# Side-chain replacements in a minibinder against dihydrolipoamide dehydrogenase

The target was a protein from Alphaproteobacteria annotated as dihydrolipoamide dehydrogenase.

Target sequence: MINSYNFPQSDIFIEGKSLSCHRSARLVFTDLDFSLQSGMAMMVRGANGSGKTSLLRILAGFLPISGGSLKRPETSSLYHYIGHQNALKKQKTVMENLSFWAAFHGNGMSSISPADILQAAGIDGLVDMKTAALSSGQQRRLALTRLIAAPRPIWLLDEPLNGLDDNGKDWLTDMAQAHLAQNGLIIAASHEQLSFTTHDLMIGGVKP

Starting binder, the first template: NPVLDQFADVKDEDDFKRAYRRVVDEAVEEGEDDSDEDDSLLWFLHQLGAFAEIAFKAGRSAAEFYGIAEWLLVP

Modelled complex:
Amino acid sequence: MINSYNFPQSDIFIEGKSLSCHRSARLVFTDLDFSLQSGMAMMVRGANGSGKTSLLRILAGFLPISGGSLKRPETSSLYHYIGHQNALKKQKTVMENLSFWAAFHGNGMSSISPADILQAAGIDGLVDMKTAALSSGQQRRLALTRLIAAPRPIWLLDEPLNGLDDNGKDWLTDMAQAHLAQNGLIIAASHEQLSFTTHDLMIGGVKP
Amino acid sequence: NPVLDQFADVKDEDDFKRAYRRVVDEAVEEGEDDSDEDDSLLWFLHQLGAFAEIAFKAGRSAAEFYGIAEWLLVP
Repeated sequence: MINSYNFPQSDIFIEGKSLSCHRSARLVFTDLDFSLQSGMAMMVRGANGSGKTSLLRILAGFLPISGGSLKRPETSSLYHYIGHQNALKKQKTVMENLSFWAAFHGNGMSSISPADILQAAGIDGLVDMKTAALSSGQQRRLALTRLIAAPRPIWLLDEPLNGLDDNGKDWLTDMAQAHLAQNGLIIAASHEQLSFTTHDLMIGGVKP
Repeated sequence: NPVLDQFADVKDEDDFKRAYRRVVDEAVEEGEDDSDEDDSLLWFLHQLGAFAEIAFKAGRSAAEFYGIAEWLLVP
């Protein structure tokens, strides 16, 4: 279990009041209210097309709100954003992908060695393999190593269990529990129940 | 590469923020309800943003920034 996160300030607060969101001319959601702080994990629930991905993109700073107010840290390096895609350089090796990401997050560099990170992910024997040669589950595990390769206090996870077998799901859960135990913060959209979440946010309704 | 070209004239953090906002806005609007390809681009753009927050404060050159942008945005 990797749990060596160390956040200099752990009092992060995120709040949406009467939030609304449009995509082109279509209202995606309105009157959304929520708040959370360090140590909490919010599960975002709703039907496909209800705005779960849009909410995560708003929180990541990609998508503007259409109305209401949003209070969130604006510094990009406080956030991990993990979407549906793995975003891997497939012609690079496992170690090349991991090393690039570690160098990228200089401010948040993990004290955990690359070997220990890959062992925690169950892909330590694959260091020199090209990423394209990995199975889809192995690729997902490599993408998820970002969460521990460079510690960041806020995790935005879009369907994080997709592509994982039972052992991979347990590993993600262990990482999430360790993150929350060190006053990390998680916002996750999932169609499956996540065992680490502390409360839910339901998004409903779409009108033309 | 049209996405990479948007960063060709970035010299400092303010230049970066303007280019980043423009590129991200376009990527998000093109990806309505078909988010899988946009998730990868958005992830790479997020990493470029995190890099820029640190790099320009550390005095890294515009050429170093562009090299990183090329690595991230070109397959």

Every structure and effect reported here came from a model that predicts and rates the interface, and none was measured.

## Variant 1: D39N

Binder D39, in helix 3, formed a salt bridge with target R57 and hydrogen bonds to Y81 and the H84 backbone, although it lay near the acidic D158. Replacing it with asparagine ranked lower than the template. The variant could not be placed on the target with confidence. Since asparagine has much the same shape, the loss of charge opposite R57 was the likely cause.

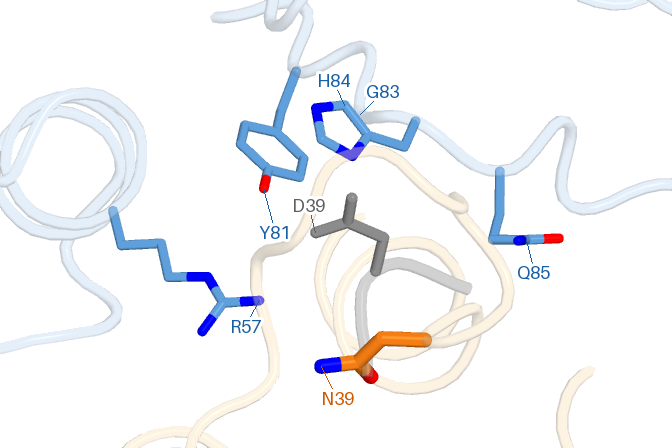
D39N laid onto the template's pose, with the old side chain in gray, the new one in orange, and target R57, Y81, G83, H84 and Q85 in blue. Each close-up shows one of several predicted models, with close polar atoms joined by dashes; the text counts only contacts that most of the models share.

## Variant 2: A50K

The small A50 of binder helix 3 rested against target S77. Lysine here was predicted to be very harmful, and no reliable arrangement of the complex emerged. A long, charged side chain probably could not fit where a methyl group had sat.

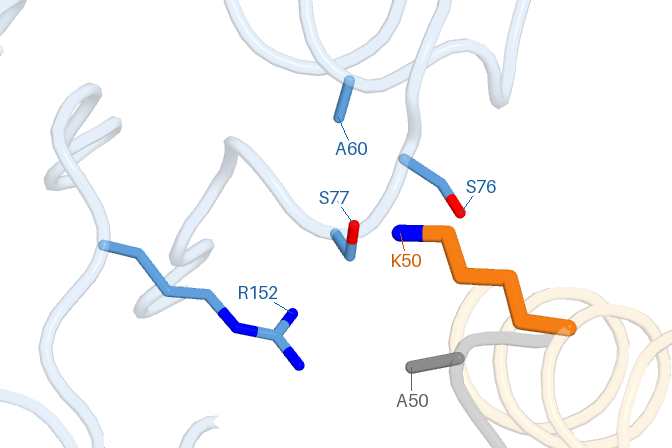
A50K with target A60, S76, S77 and R152.

## Variant 3: L72E

In binder helix 4, L72 lay against target F100 and F104, and its backbone hydrogen-bonded to K89. The glutamate variant ranked far lower. Its position on the target was uncertain, but a carboxylate would be expected to suit these aromatic rings poorly, since they offer little in exchange for the water it must shed.

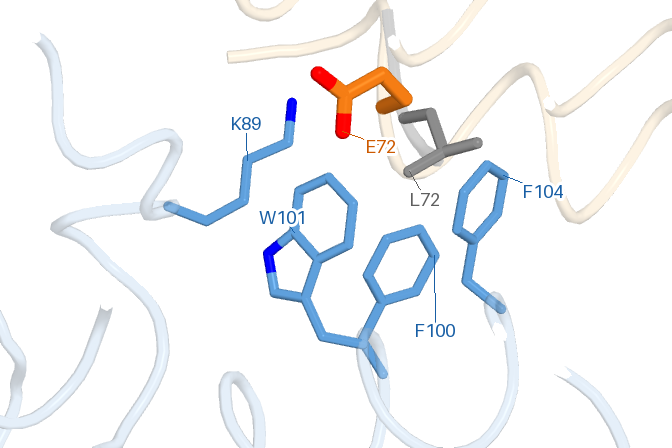
L72E beside target K89, F100, W101 and F104.

## Variant 4: E53L

Binder E53, in helix 3, contacted target T75 and S76, with hydrogen bonds to the S76 side chain and the backbone of S76 and S77. With leucine in its place, the design fell far below the template and gave no trustworthy complex. The leucine side chain cannot accept hydrogen bonds, so the replacement probably removed a polar anchor.

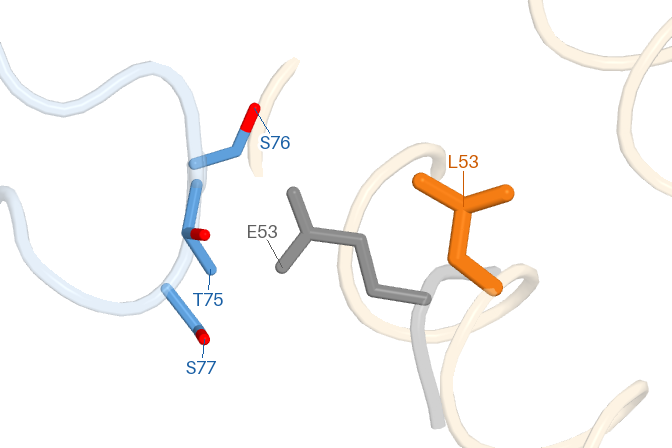
E53L superimposed on the template's pose, with target T75, S76 and S77.

## Variant 5: F51M

F51, also in binder helix 3, touched target F104. Methionine at this position ranked higher. It reached target F100 and W101 as well as F104, suggesting that a flexible nonpolar chain fitted the aromatic cluster better than a rigid ring. Elsewhere, binder H46 gained contact with target Y79 and Y81, while binder D39 lost its hydrogen bond to Y81. F51M was carried forward into the template.

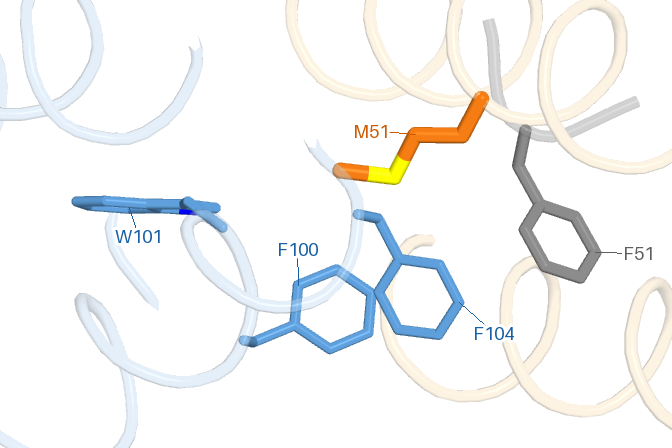
F51M with target F100, W101 and F104.

## Variant 6: E32N

The binder loop residue E32 hydrogen-bonded to target S24 and, through its own backbone, to R23. Asparagine was predicted to be harmless, leaving the rank about the same. N32 only grazed R23, while binder D39 recovered its bond to target Y81. Either the loop bonds mattered little or gains elsewhere offset them. The template kept E32.

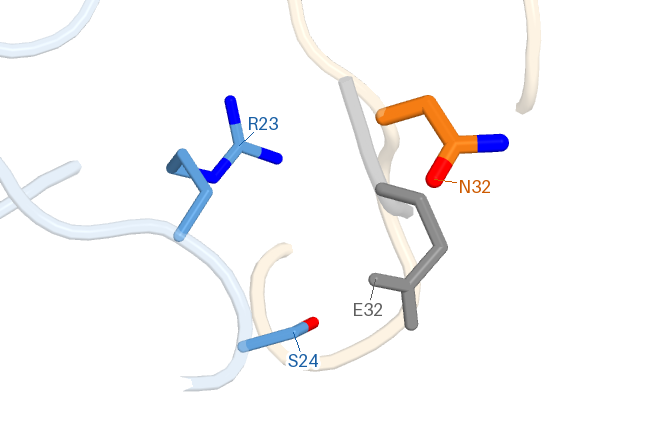
E32N near target R23 and S24.

## Variant 7: D38L

D38, early in binder helix 3, had no consistent contact with the target. Its replacement by leucine ranked far higher. L38 merely brushed target R57, too little to explain the gain directly. Binder D33, however, acquired a salt bridge to target R23 and a backbone hydrogen bond to R57. Removing a charge from this very acidic stretch may have let the neighboring loop settle more favorably. The template now carried D38L/F51M.

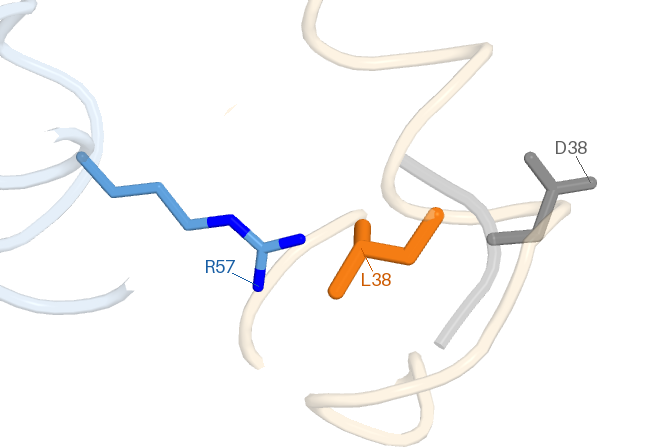
D38L and target R57, with the earlier binder laid onto the new pose.

## Variant 8: V28D

V28, in binder helix 2, leaned on target L63 and made a backbone hydrogen bond to R23. Aspartate sent the design far down the ranking. D28 formed a salt bridge with R23 and a backbone bond to target S24, but the L63 contact disappeared, as did the bond from binder D33 to target R57. The new ion pair apparently could not make up for the lost nonpolar packing and altered loop contacts.

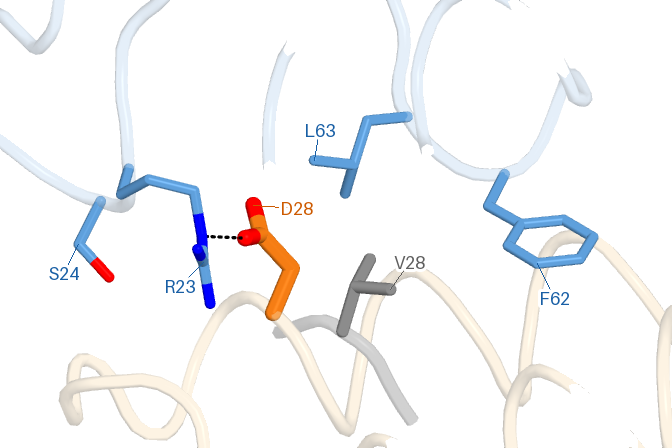
V28D among target R23, S24, F62 and L63.

## Variant 9: L38E

Binder L38, with only its light touch on target R57, was changed to glutamate. This was predicted to be harmful. E38 made salt bridges with target R23 and R57, yet binder D33 lost its backbone bond to R57. Both acidic residues tried at position 38 lacked that bond and ranked below leucine, hinting that the position mattered through its effect on the loop.

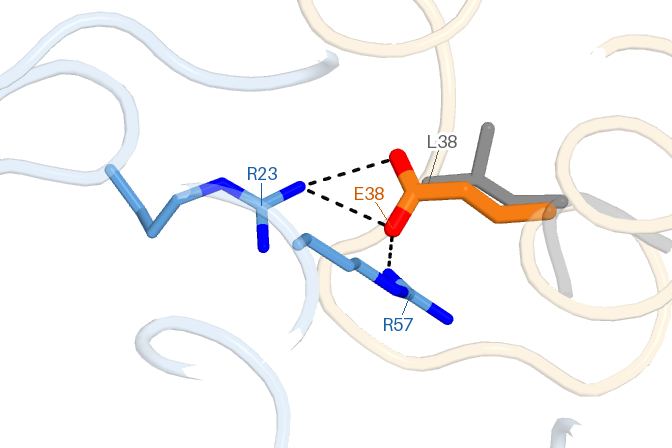
L38E with target R23 and R57.

## Variant 10: H46F

H46, midway along binder helix 3, sat against target F62, Y79 and Y81 and hydrogen-bonded to the Y79 backbone. Phenylalanine ranked far lower. It kept those neighbors and added target A60 and H80, but could not make the hydrogen bond, and binder V28 and D33 lost interactions with target R23. The site seemed to need a polar ring atom more than extra packing.

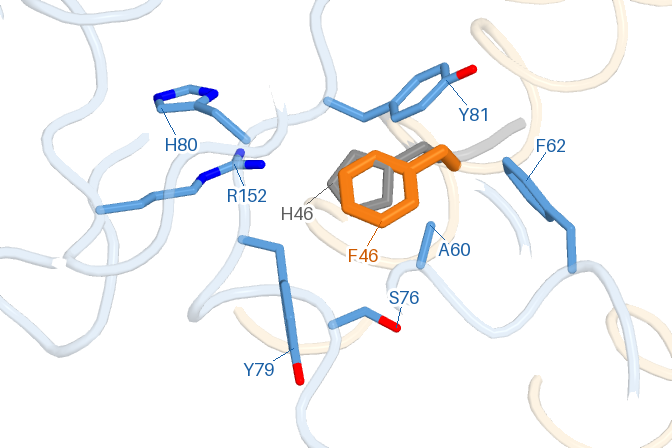
H46F with target A60, F62, S76, Y79, H80, Y81 and R152.

## Variant 11: L42D

Binder L42, in helix 3, packed against target R57 and F62. Aspartate was predicted to be very harmful, and the model found no dependable placement for the variant. Although an arginine was nearby, a short, charged side chain probably could not replace the nonpolar cover that leucine gave F62.

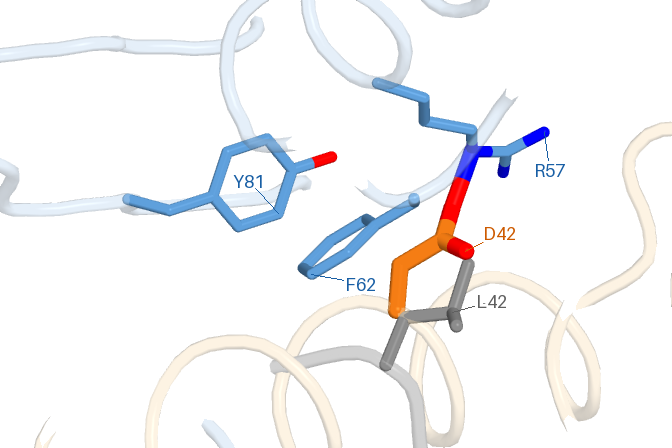
L42D beside target R57, F62 and Y81.

## Variant 12: L72W

In the current template, binder L72 contacted target F100. Enlarging it to tryptophan lowered the rank. W72 retained F100 and added packing and a backbone hydrogen bond with target K89, but binder W43 lost its bond to the target Y81 backbone and its contacts with I82 and G83. The bulky ring may have shifted the binder at the expense of helix 3.

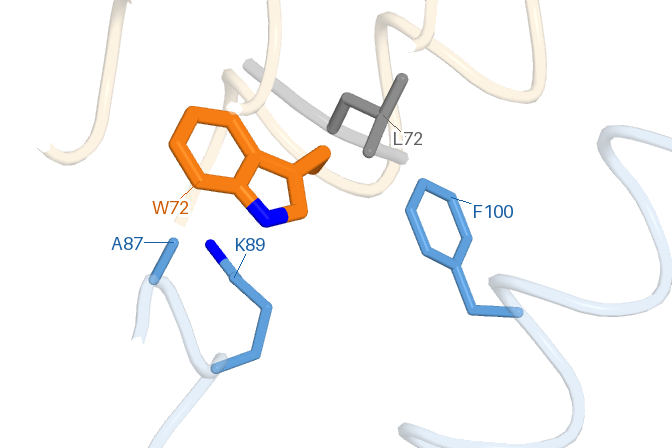
L72W with target A87, K89 and F100.

## Variant 13: L42G

Glycine at binder position 42 removed the leucine side chain that lay on target R57 and F62. The variant ranked far below the template. G42 scarcely reached F62, and binder V28 lost its hold on target R23 and L63. A gap in the interface was the likely cost, perhaps compounded by glycine's tendency to destabilize helices.

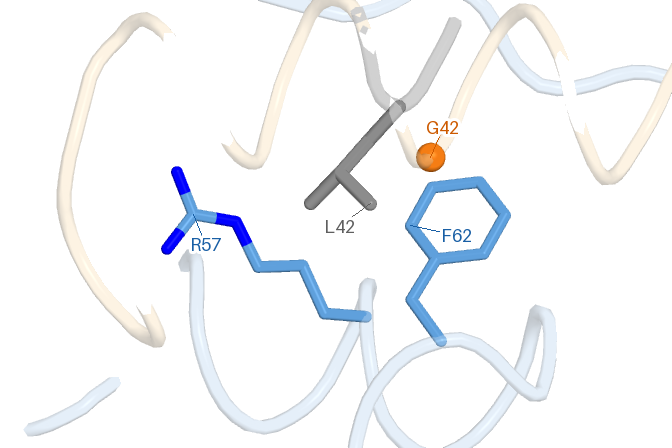
L42G with target R57 and F62.

## Variant 14: W71R

W71, in binder helix 4, spread across target K89, K92, N97 and F100, with a backbone hydrogen bond to K89. The change to arginine was predicted to be harmful. R71 preserved the backbone bond and touched target F100 and F104, but no longer packed against the lysines or N97. A broad indole presumably suited that surface better than another positive charge.

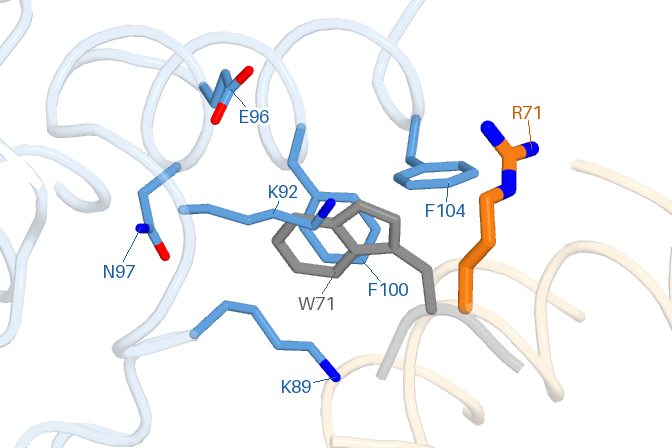
W71R among target K89, K92, E96, N97, F100 and F104.

## Variant 15: P75V

P75, the binder's C-terminal residue, made only glancing contact with target K89. Valine left the rank essentially unchanged. Its contact with K89 was just as marginal, so this side chain probably contributed little. The replacement was not carried forward.

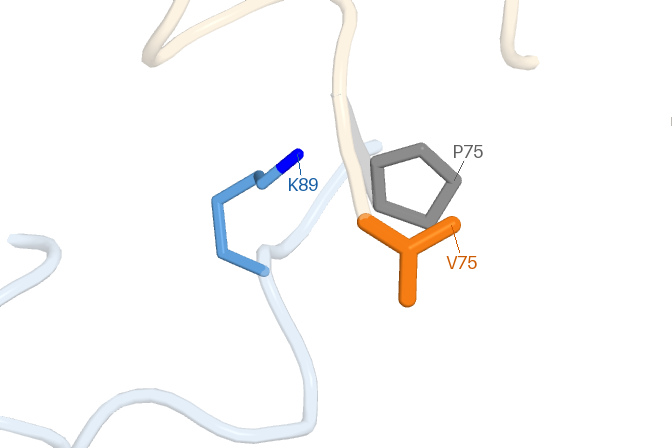
P75V near target K89.

## Variant 16: L42W

Tryptophan took the place of binder L42 against target R57 and F62. The design ranked much lower. W42 kept both partners and reached target L63, but binder helix 2 lost contacts: R21 with the target G61 backbone, V24 with F62, and V28 with R23. The large ring may have wedged that helix away. Together with L42D and L42G, this suggested a need for a medium-sized nonpolar residue.

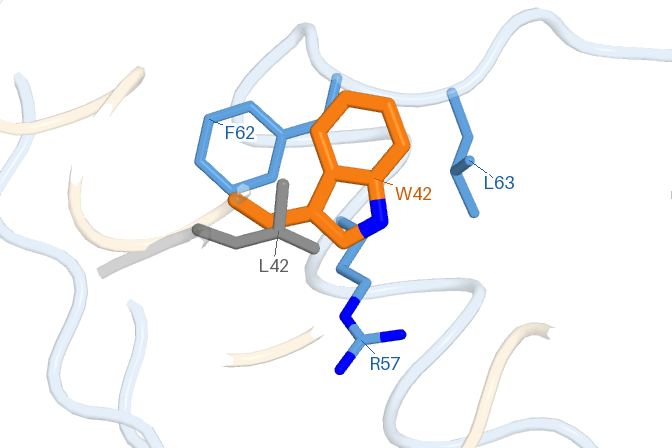
L42W with target R57, F62 and L63.

## Variant 17: W43Q

W43, in binder helix 3, hydrogen-bonded to the target Y81 backbone and lay against Y81, I82, G83, Q85, N86, A87 and R146. Glutamine was predicted to be helpful. Q43 still touched Y81, I82, G83 and A87, and it exchanged the Y81 bond for hydrogen bonds to R146 and the backbone of G83 and Q85. Its amide, both a donor and an acceptor, probably matched these polar groups better than the indole had. W43Q joined the template.

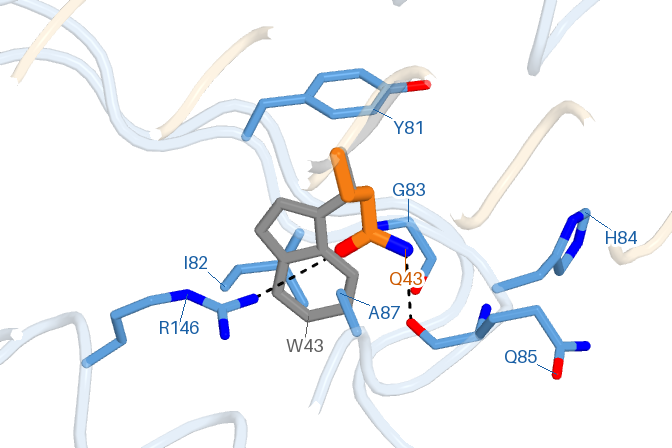
W43Q with target Y81, I82, G83, H84, Q85, A87 and R146.

## The best design and what the predictions favored

The best design carried D38L/W43Q/F51M. It ranked far higher than the starting binder, and its interface was predicted with confidence.

Final sequence: NPVLDQFADVKDEDDFKRAYRRVVDEAVEEGEDDSDELDSLLQFLHQLGAMAEIAFKAGRSAAEFYGIAEWLLVP

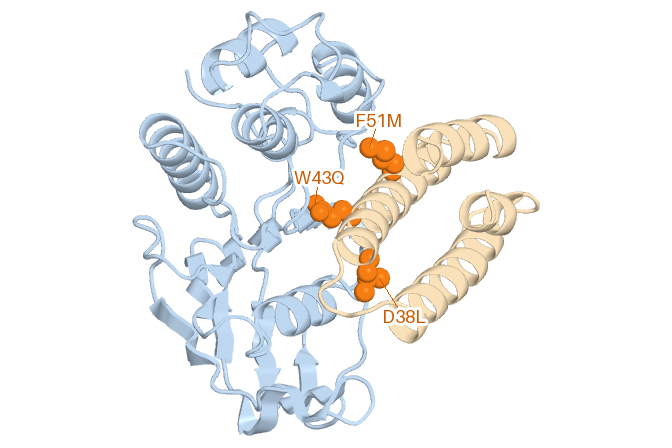
The whole final complex, with the target in pale blue, the binder in pale orange, and the D38L/W43Q/F51M side chains as orange spheres.

The predictions favored a binder whose helix 3 carried most of the interface, flanked by helices 2 and 4 on separate nonpolar patches. Around target F62 and L63, they preferred binder V28 and a medium-sized nonpolar L42. The target's aromatic cluster of F100, W101 and F104 was best met by a flexible methionine at binder position 51 and leucine at 72, with binder W71 extending over target K89 and K92.

Along the rest of helix 3, the predictions favored well-placed polar groups, often paired with the target's backbone. These were an acid at binder position 39, an amide at 43 for target G83, Q85 and R146, histidine at 46 for target Y79, and glutamate at 53 for target S76 and S77. A small alanine suited binder position 50 far better than lysine. Leucine outranked both acids at 38, probably indirectly, while positions 32 and 75 tolerated the replacements tried.

The predictions argued against acids on the nonpolar patches, arginine at 71, tryptophan at 42 or 72, glycine at 42, and nonpolar substitutes at 46 or 53. Added salt bridges or packing were a poor guide on their own, since several variants gained them, lost contacts elsewhere and ranked lower.